Reshaping a minibinder for a DUF167 protein

The target was the DUF167 domain-containing protein from Candidatus Binatus sp.

Target sequence: MTDPPNRRERAKPNDPSWMRIGVGEIVIDVSAQPRSSRRGVVRAGPQGLVIAVNSAPEKGKANDELIDYLADELRIPRAAIMMIRGATSRKKIIRIITHEPTRIAARLTRISNPE

Starting binder sequence: MRELTARELNELMYQVQRRAMEVLVELERRGDDEELEREYDFLKETHLILYEAYHEKAQEEARAQ

Predicted structure:
Amino acid sequence: MTDPPNRRERAKPNDPSWMRIGVGEIVIDVSAQPRSSRRGVVRAGPQGLVIAVNSAPEKGKANDELIDYLADELRIPRAAIMMIRGATSRKKIIRIITHEPTRIAARLTRISNPE
Amino acid sequence: MRELTARELNELMYQVQRRAMEVLVELERRGDDEELEREYDFLKETHLILYEAYHEKAQEEARAQ
């Protein structure tokens, strides 16, 4: 195990700033990277979970692809995912309704870890 | 009227989700609009109600298989 590389800089090591766990739901900050040849999580940063999608920046298509990707990764119906902010912008806020918030949060954390 | 299946409830959730996206786009384009804000809040609440019904029905159907 290498040095704990982030002990020297963080105020809070436990929660990602882009994910908020509530009762029966998880709310996440996401940024879409459209027109990408790769698909999936690129990284997690202060602006949210950065997800590359193939669709052009036309907001309806990129939004649909983003929701489909998350539904597939989390193994939940796409209908359980609602965009609550940012439908016309790069930075988005997404609500995921679930009776298994711990499992969903763990999965989101796993896919967000580029290492 | 008969009880809805999990599939039918999922379809209703999908329709609510689609309409909610349309309303959100319009709110972001126009800014303040009290009717659209109320519609969006109604759709969010309806979506949650439908999800609970869907989840319960899906569990019932899984047990019957």

All structures and effects described here were predicted by computer, and none was measured in an experiment.

The first design combined Y51H, E52M and Y54E on the binder's second helix, and predicted affinity decreased. Y51 had rested against the target's A80 and I97, while histidine kept I97 but traded A80 for a hydrogen bond to H99. Methionine could not replace E52's bond to that same histidine, and E54 lost the tyrosine's packing on target P77. Any of these losses may have mattered.

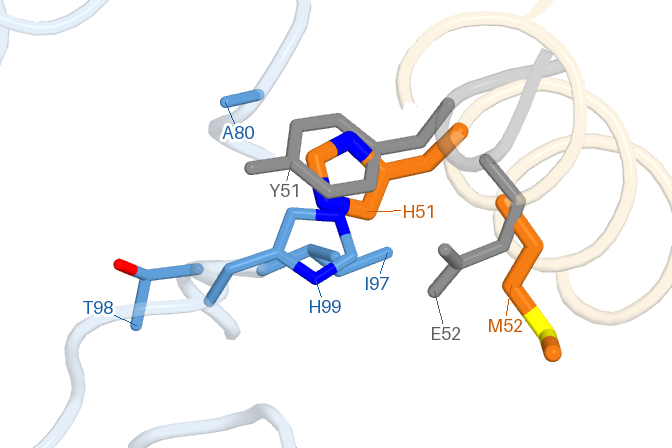
Y51H and E52M near target A80, I97 and H99, with old side chains in gray, new ones in orange and target residues in blue. Dashes in these pictures mark polar contacts in a single prediction; the description keeps to bonds found in a majority of the models.

Y14W, L24W and V25L, all on the first helix, were predicted to weaken binding greatly. The original residues had touched target R78, the stretch from M83 to A87, and T88, respectively. The larger side chains may have crowded the interface, but the model could not place this binder reliably, so the cause stayed uncertain.

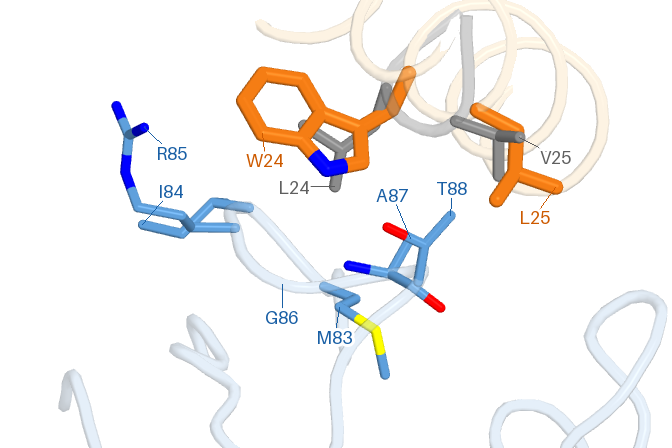
L24W and V25L beside target residues M83 through T88.

With R18D, V25L and E39Q, predicted affinity fell sharply. Reversing the charge at binder position 18 removed a salt bridge to target D64, although it also took a positive charge away from the vicinity of R78. L25 touched target A87 instead of T88, and position 39 had no lasting contact either way. The lost bridge was a plausible cause, though it was not tested separately.

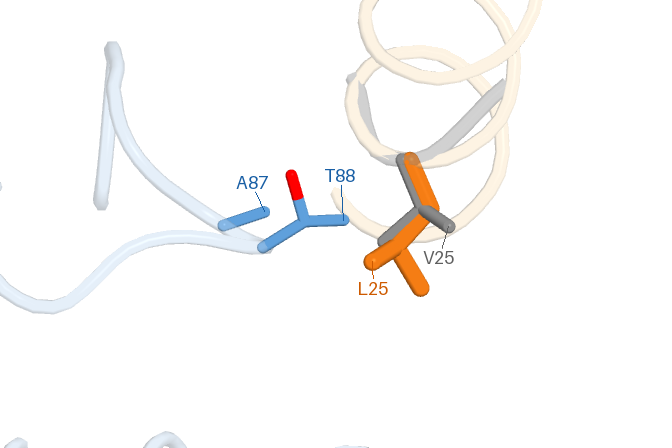
V25L next to target A87 and T88.

Y51I alone was expected to reduce affinity substantially. Isoleucine held on to target I97 but no longer reached A80. Nearby, binder H47 came off I97 and Y54 came off P77, suggesting that the large ring had helped seat this part of the helix.

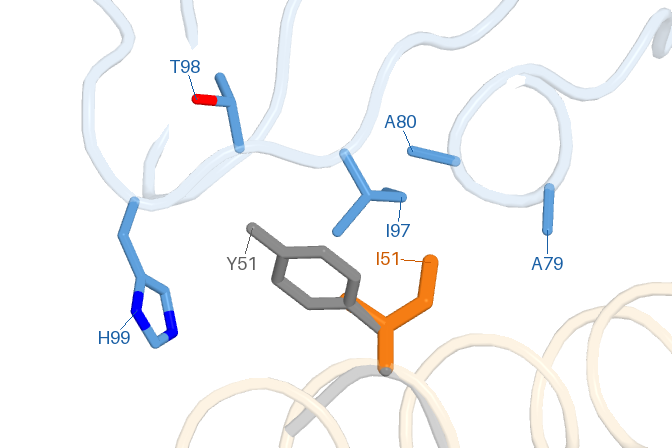
Y51I among target A80, I97 and H99.

The single swap Y14K was predicted to diminish binding. Tyrosine had lain against target R78, whereas lysine found no stable partner, perhaps because its positive charge made it a poor neighbor for arginine. The binder's R18 also lost its bridge to D64, and A20 slipped off target M82.

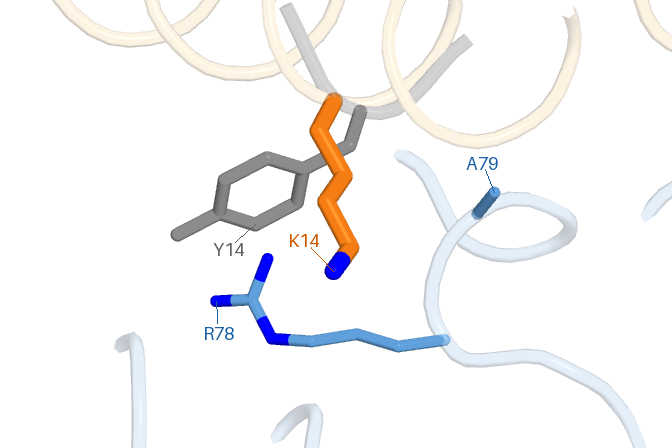
Y14K near target R78 and A79.

Next came D41E, H47M and E52S on the second helix, which together were predicted to strengthen binding. H47 had hydrogen-bonded to the backbone of target A79 and touched A80, M82 and I97, while methionine packed only on I97. The short S52 preserved a hydrogen bond to H99, and position 41 stayed clear of the target.

The binder also shifted as a whole. Its M13 reached target P77, Y14 settled on A79, Q17 moved a backbone hydrogen bond from R78 to A79, and R18 left D64. The gain may have come from this new seating, with no one swap clearly responsible. All three were carried forward in the running best.

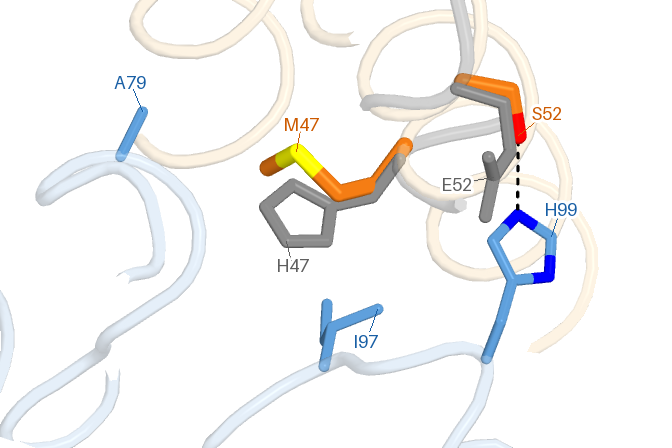
H47M and E52S near target A79, I97 and H99, with the old binder overlaid on the new pose.

Adding A20M and V25D on the first helix increased predicted affinity. Alanine had only grazed target M82, but the longer methionine lay against both M82 and I97, probably filling a hydrophobic gap. Neither residue at binder position 25 held a contact. Elsewhere, binder Y40 gained a hydrogen bond to R95 and Y51 gained packing on A80. Methionine seemed the likelier contributor, though the swaps were never separated, and both joined the running best.

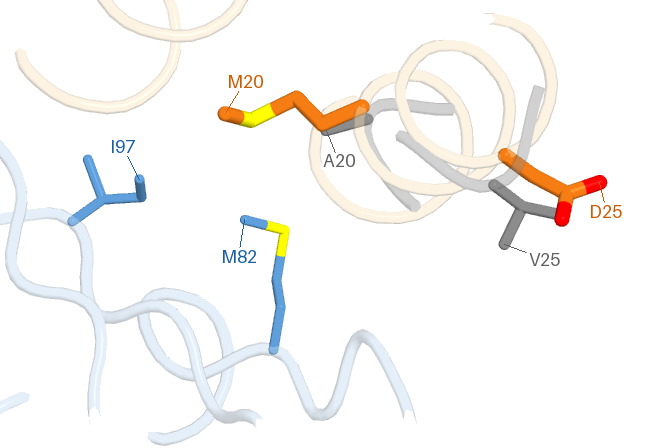
A20M and V25D, shown with target M82 and I97.

Y14Q paired with E28L was expected to reduce affinity. Glutamine scarcely reached target A79, which the tyrosine ring had covered. Leucine gave up E28's salt bridge to target R85 and only brushed that arginine. Either change could have accounted for the decline.

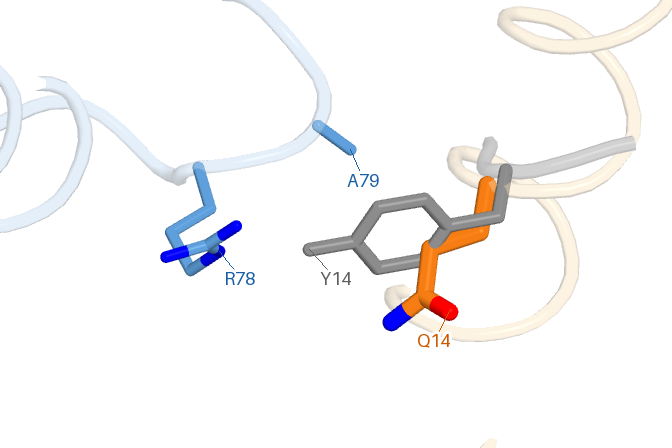
Y14Q beside target R78 and A79.

M13L and Y40R brought a steep drop in predicted affinity. Leucine touched target P77 and A79, just as methionine had. On the second helix, however, Y40 had hydrogen-bonded to target E25 and R95 and packed against the latter, and arginine did none of this, possibly because R95 repelled it. Binder M20 also lost I97, and K44 lost its salt bridge to target E25. The contacts pointed toward Y40R without clearing M13L.

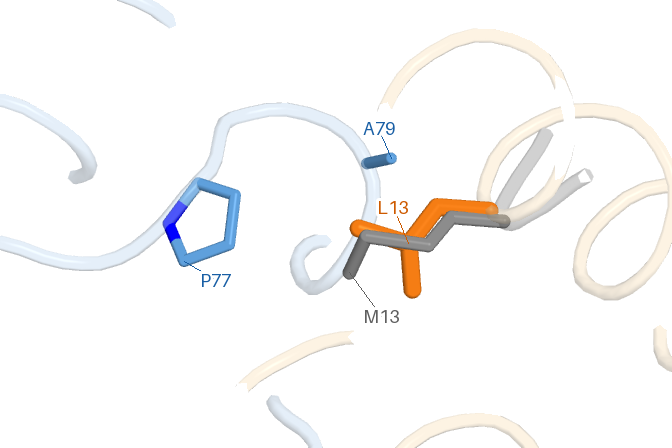
M13L against target P77 and A79.

E28F left predicted affinity essentially unchanged, and the running best stayed as it was. The salt bridge to target R85 gave way to a ring packed against the arginine, while binder D25 formed its own bridge to R85. These new contacts may have offset the loss.

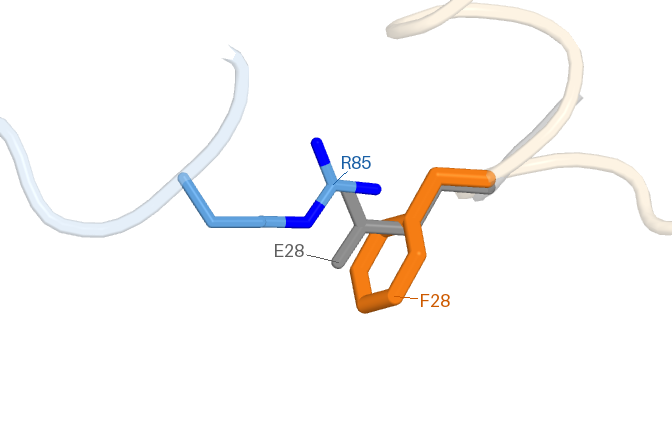
E28F alongside target R85.

E28A was likewise predicted to make little difference and was not kept. Alanine lost the bridge to target R85, and nothing replaced it. That bridge therefore appeared dispensable, which made Y14Q the likelier culprit in its earlier pairing with E28L.

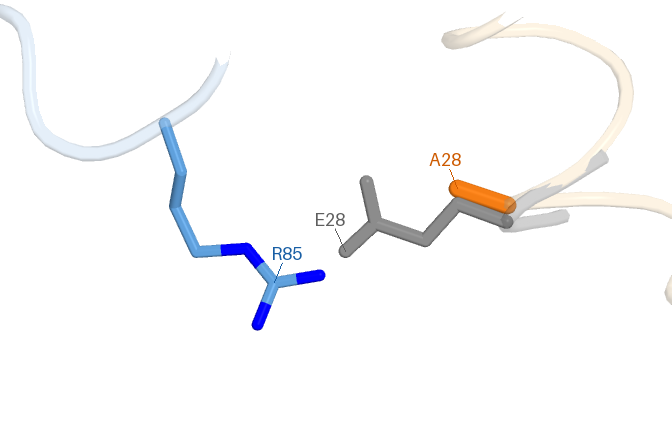
E28A near target R85.

On the second helix, K44Y was predicted to weaken binding severely. Lysine had paired its charge with target E25, hydrogen-bonded to the backbone of V23, and packed along E25 and I97. Tyrosine still touched I97 and bonded to E25 and the G24 backbone, but it offered no positive charge. Binder Y40 also lost its bond to E25, and L48 left T98. The site seemed to depend on lysine's charge and slender shape.

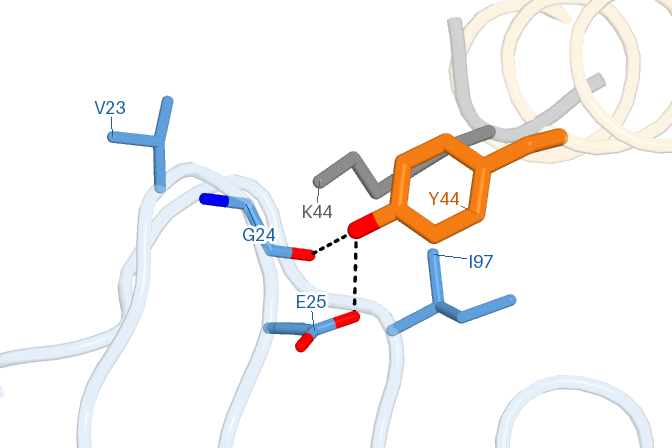
K44Y among target V23, G24, E25 and I97.

Y51I was then tried on the current running best, and it was expected to enhance affinity. In the shifted pose, tyrosine had packed on target I76, P77 and A80. Isoleucine gave up I76, kept the other two and added I97, while binder H55 came to rest on P77. The swap that had lost A80 in the starting binder now retained it, so the new seating apparently suited a compact, branched side chain. It became part of the running best.

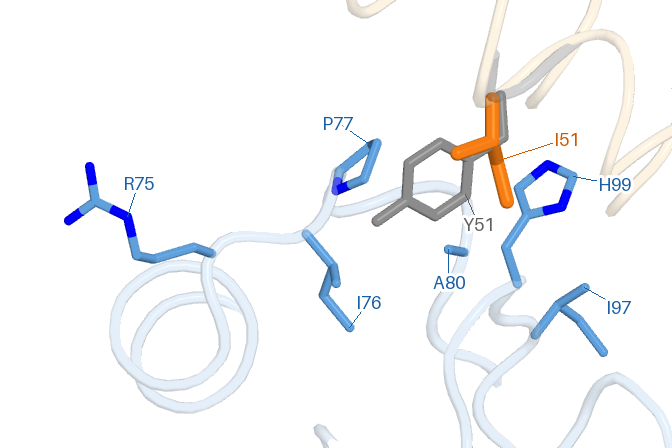
Y51I surrounded by target I76, P77, A80 and I97.

Predicted affinity decreased with M13G, L24D and E28D on the first helix. Glycine lost methionine's packing on target P77 and hardly touched A79, and it may also have loosened the helix. D24 replaced leucine's packing on target R95 with a salt bridge, while D28 maintained the bridge to R85. The added charge pair evidently did not make up for what the swaps removed.

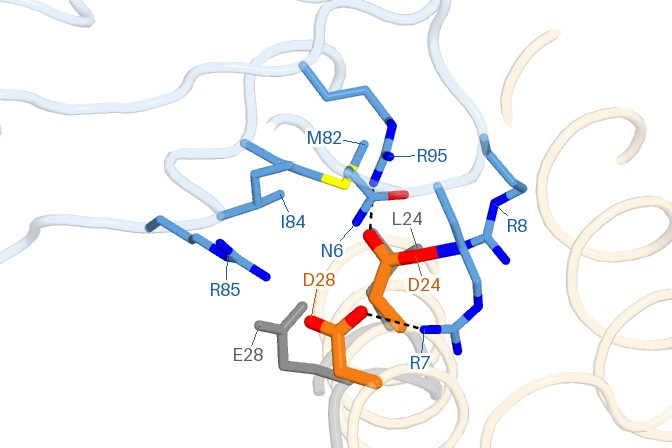
L24D and E28D with target M82, I84, R85 and R95.

M13F by itself was predicted to diminish binding markedly. Phenylalanine touched the same target residues as methionine, P77 and A79, although binder H55 lost P77 and I51 picked up H99. These small changes did not readily explain so large a drop. A rigid ring may simply have fitted less well than a flexible chain.

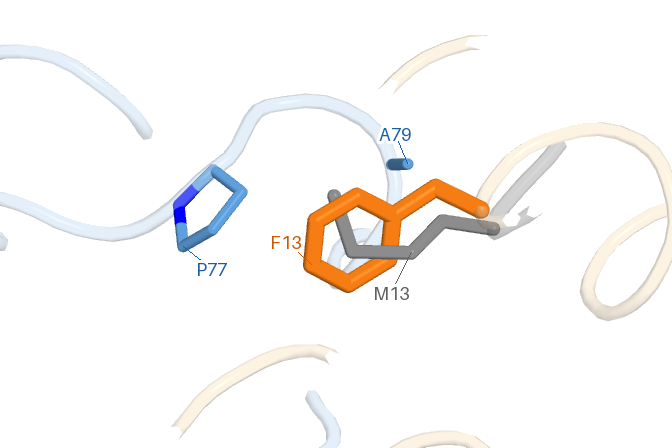
M13F against target P77 and A79.

The combination of N10L, K44R and L48F was expected to reduce affinity considerably. Binder position 10 remained at the fringe, near target A79. R44 kept the salt bridge to target E25 but lost lysine's packing and its bond to the V23 backbone. F48 added G24 to leucine's contacts with I97, T98 and H99, yet lost the backbone hydrogen bond to H99, and binder I51 came off A80. Two bulkier neighbors may have disturbed the fit, though neither was tested alone.

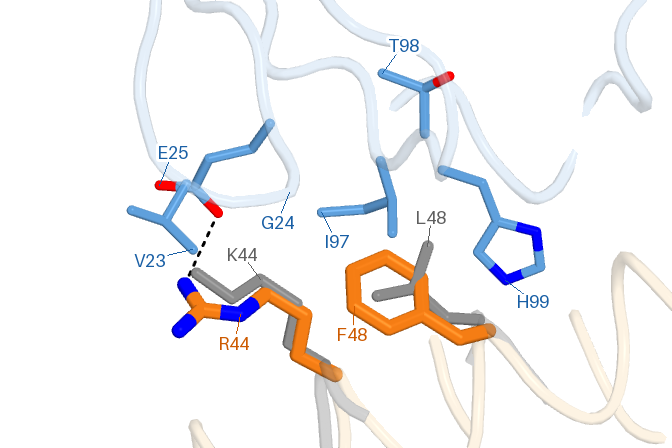
L48F and K44R near target V23, G24, E25, I97, T98 and H99.

The best design overall carried A20M, V25D, D41E, H47M, Y51I and E52S. It had a confidently modelled interface and was predicted to bind far more strongly than the starting binder.

Final binder sequence: MRELTARELNELMYQVQRRMMEVLDELERRGDDEELEREYEFLKETMLILISAYHEKAQEEARAQ

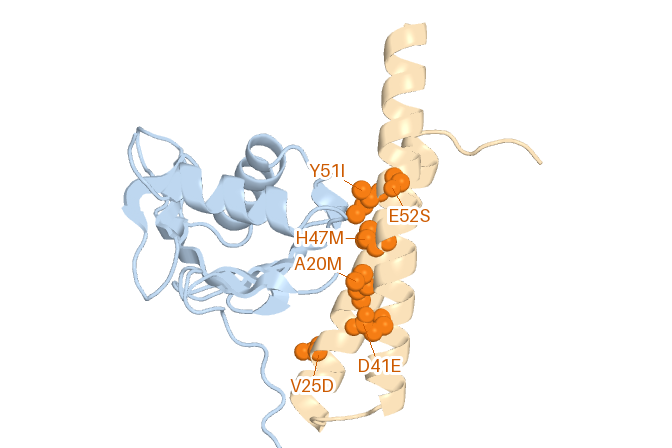
The final complex, with the target in pale blue, the binder in pale orange and side chains that differ from the start as orange spheres.

For this target, the predictions favored hydrophobic coverage of P77, A79, A80, M82 and I97. Binder M20, M47, L48 and I51 gathered around I97, with M20 and M21 on M82. Methionine at binder position 13 and tyrosine at 14 covered A79, while Y54 and H55 leaned on P77. Isoleucine was preferred at position 51 only after the surrounding swaps were in place.

The favored polar anchors were binder Q17 against the backbone of target A79 and I81, Y40 and K44 at target E25, and S52 at H99. Lysine looked especially worth keeping at 44, since designs with tyrosine or arginine there fared much worse. The predictions also argued against a ring at 13 and against replacing Y14, L24 or Y40, although the evidence for the last two came from combined swaps. Position 28 tolerated both alanine and phenylalanine, so its salt bridge to target R85 appeared optional.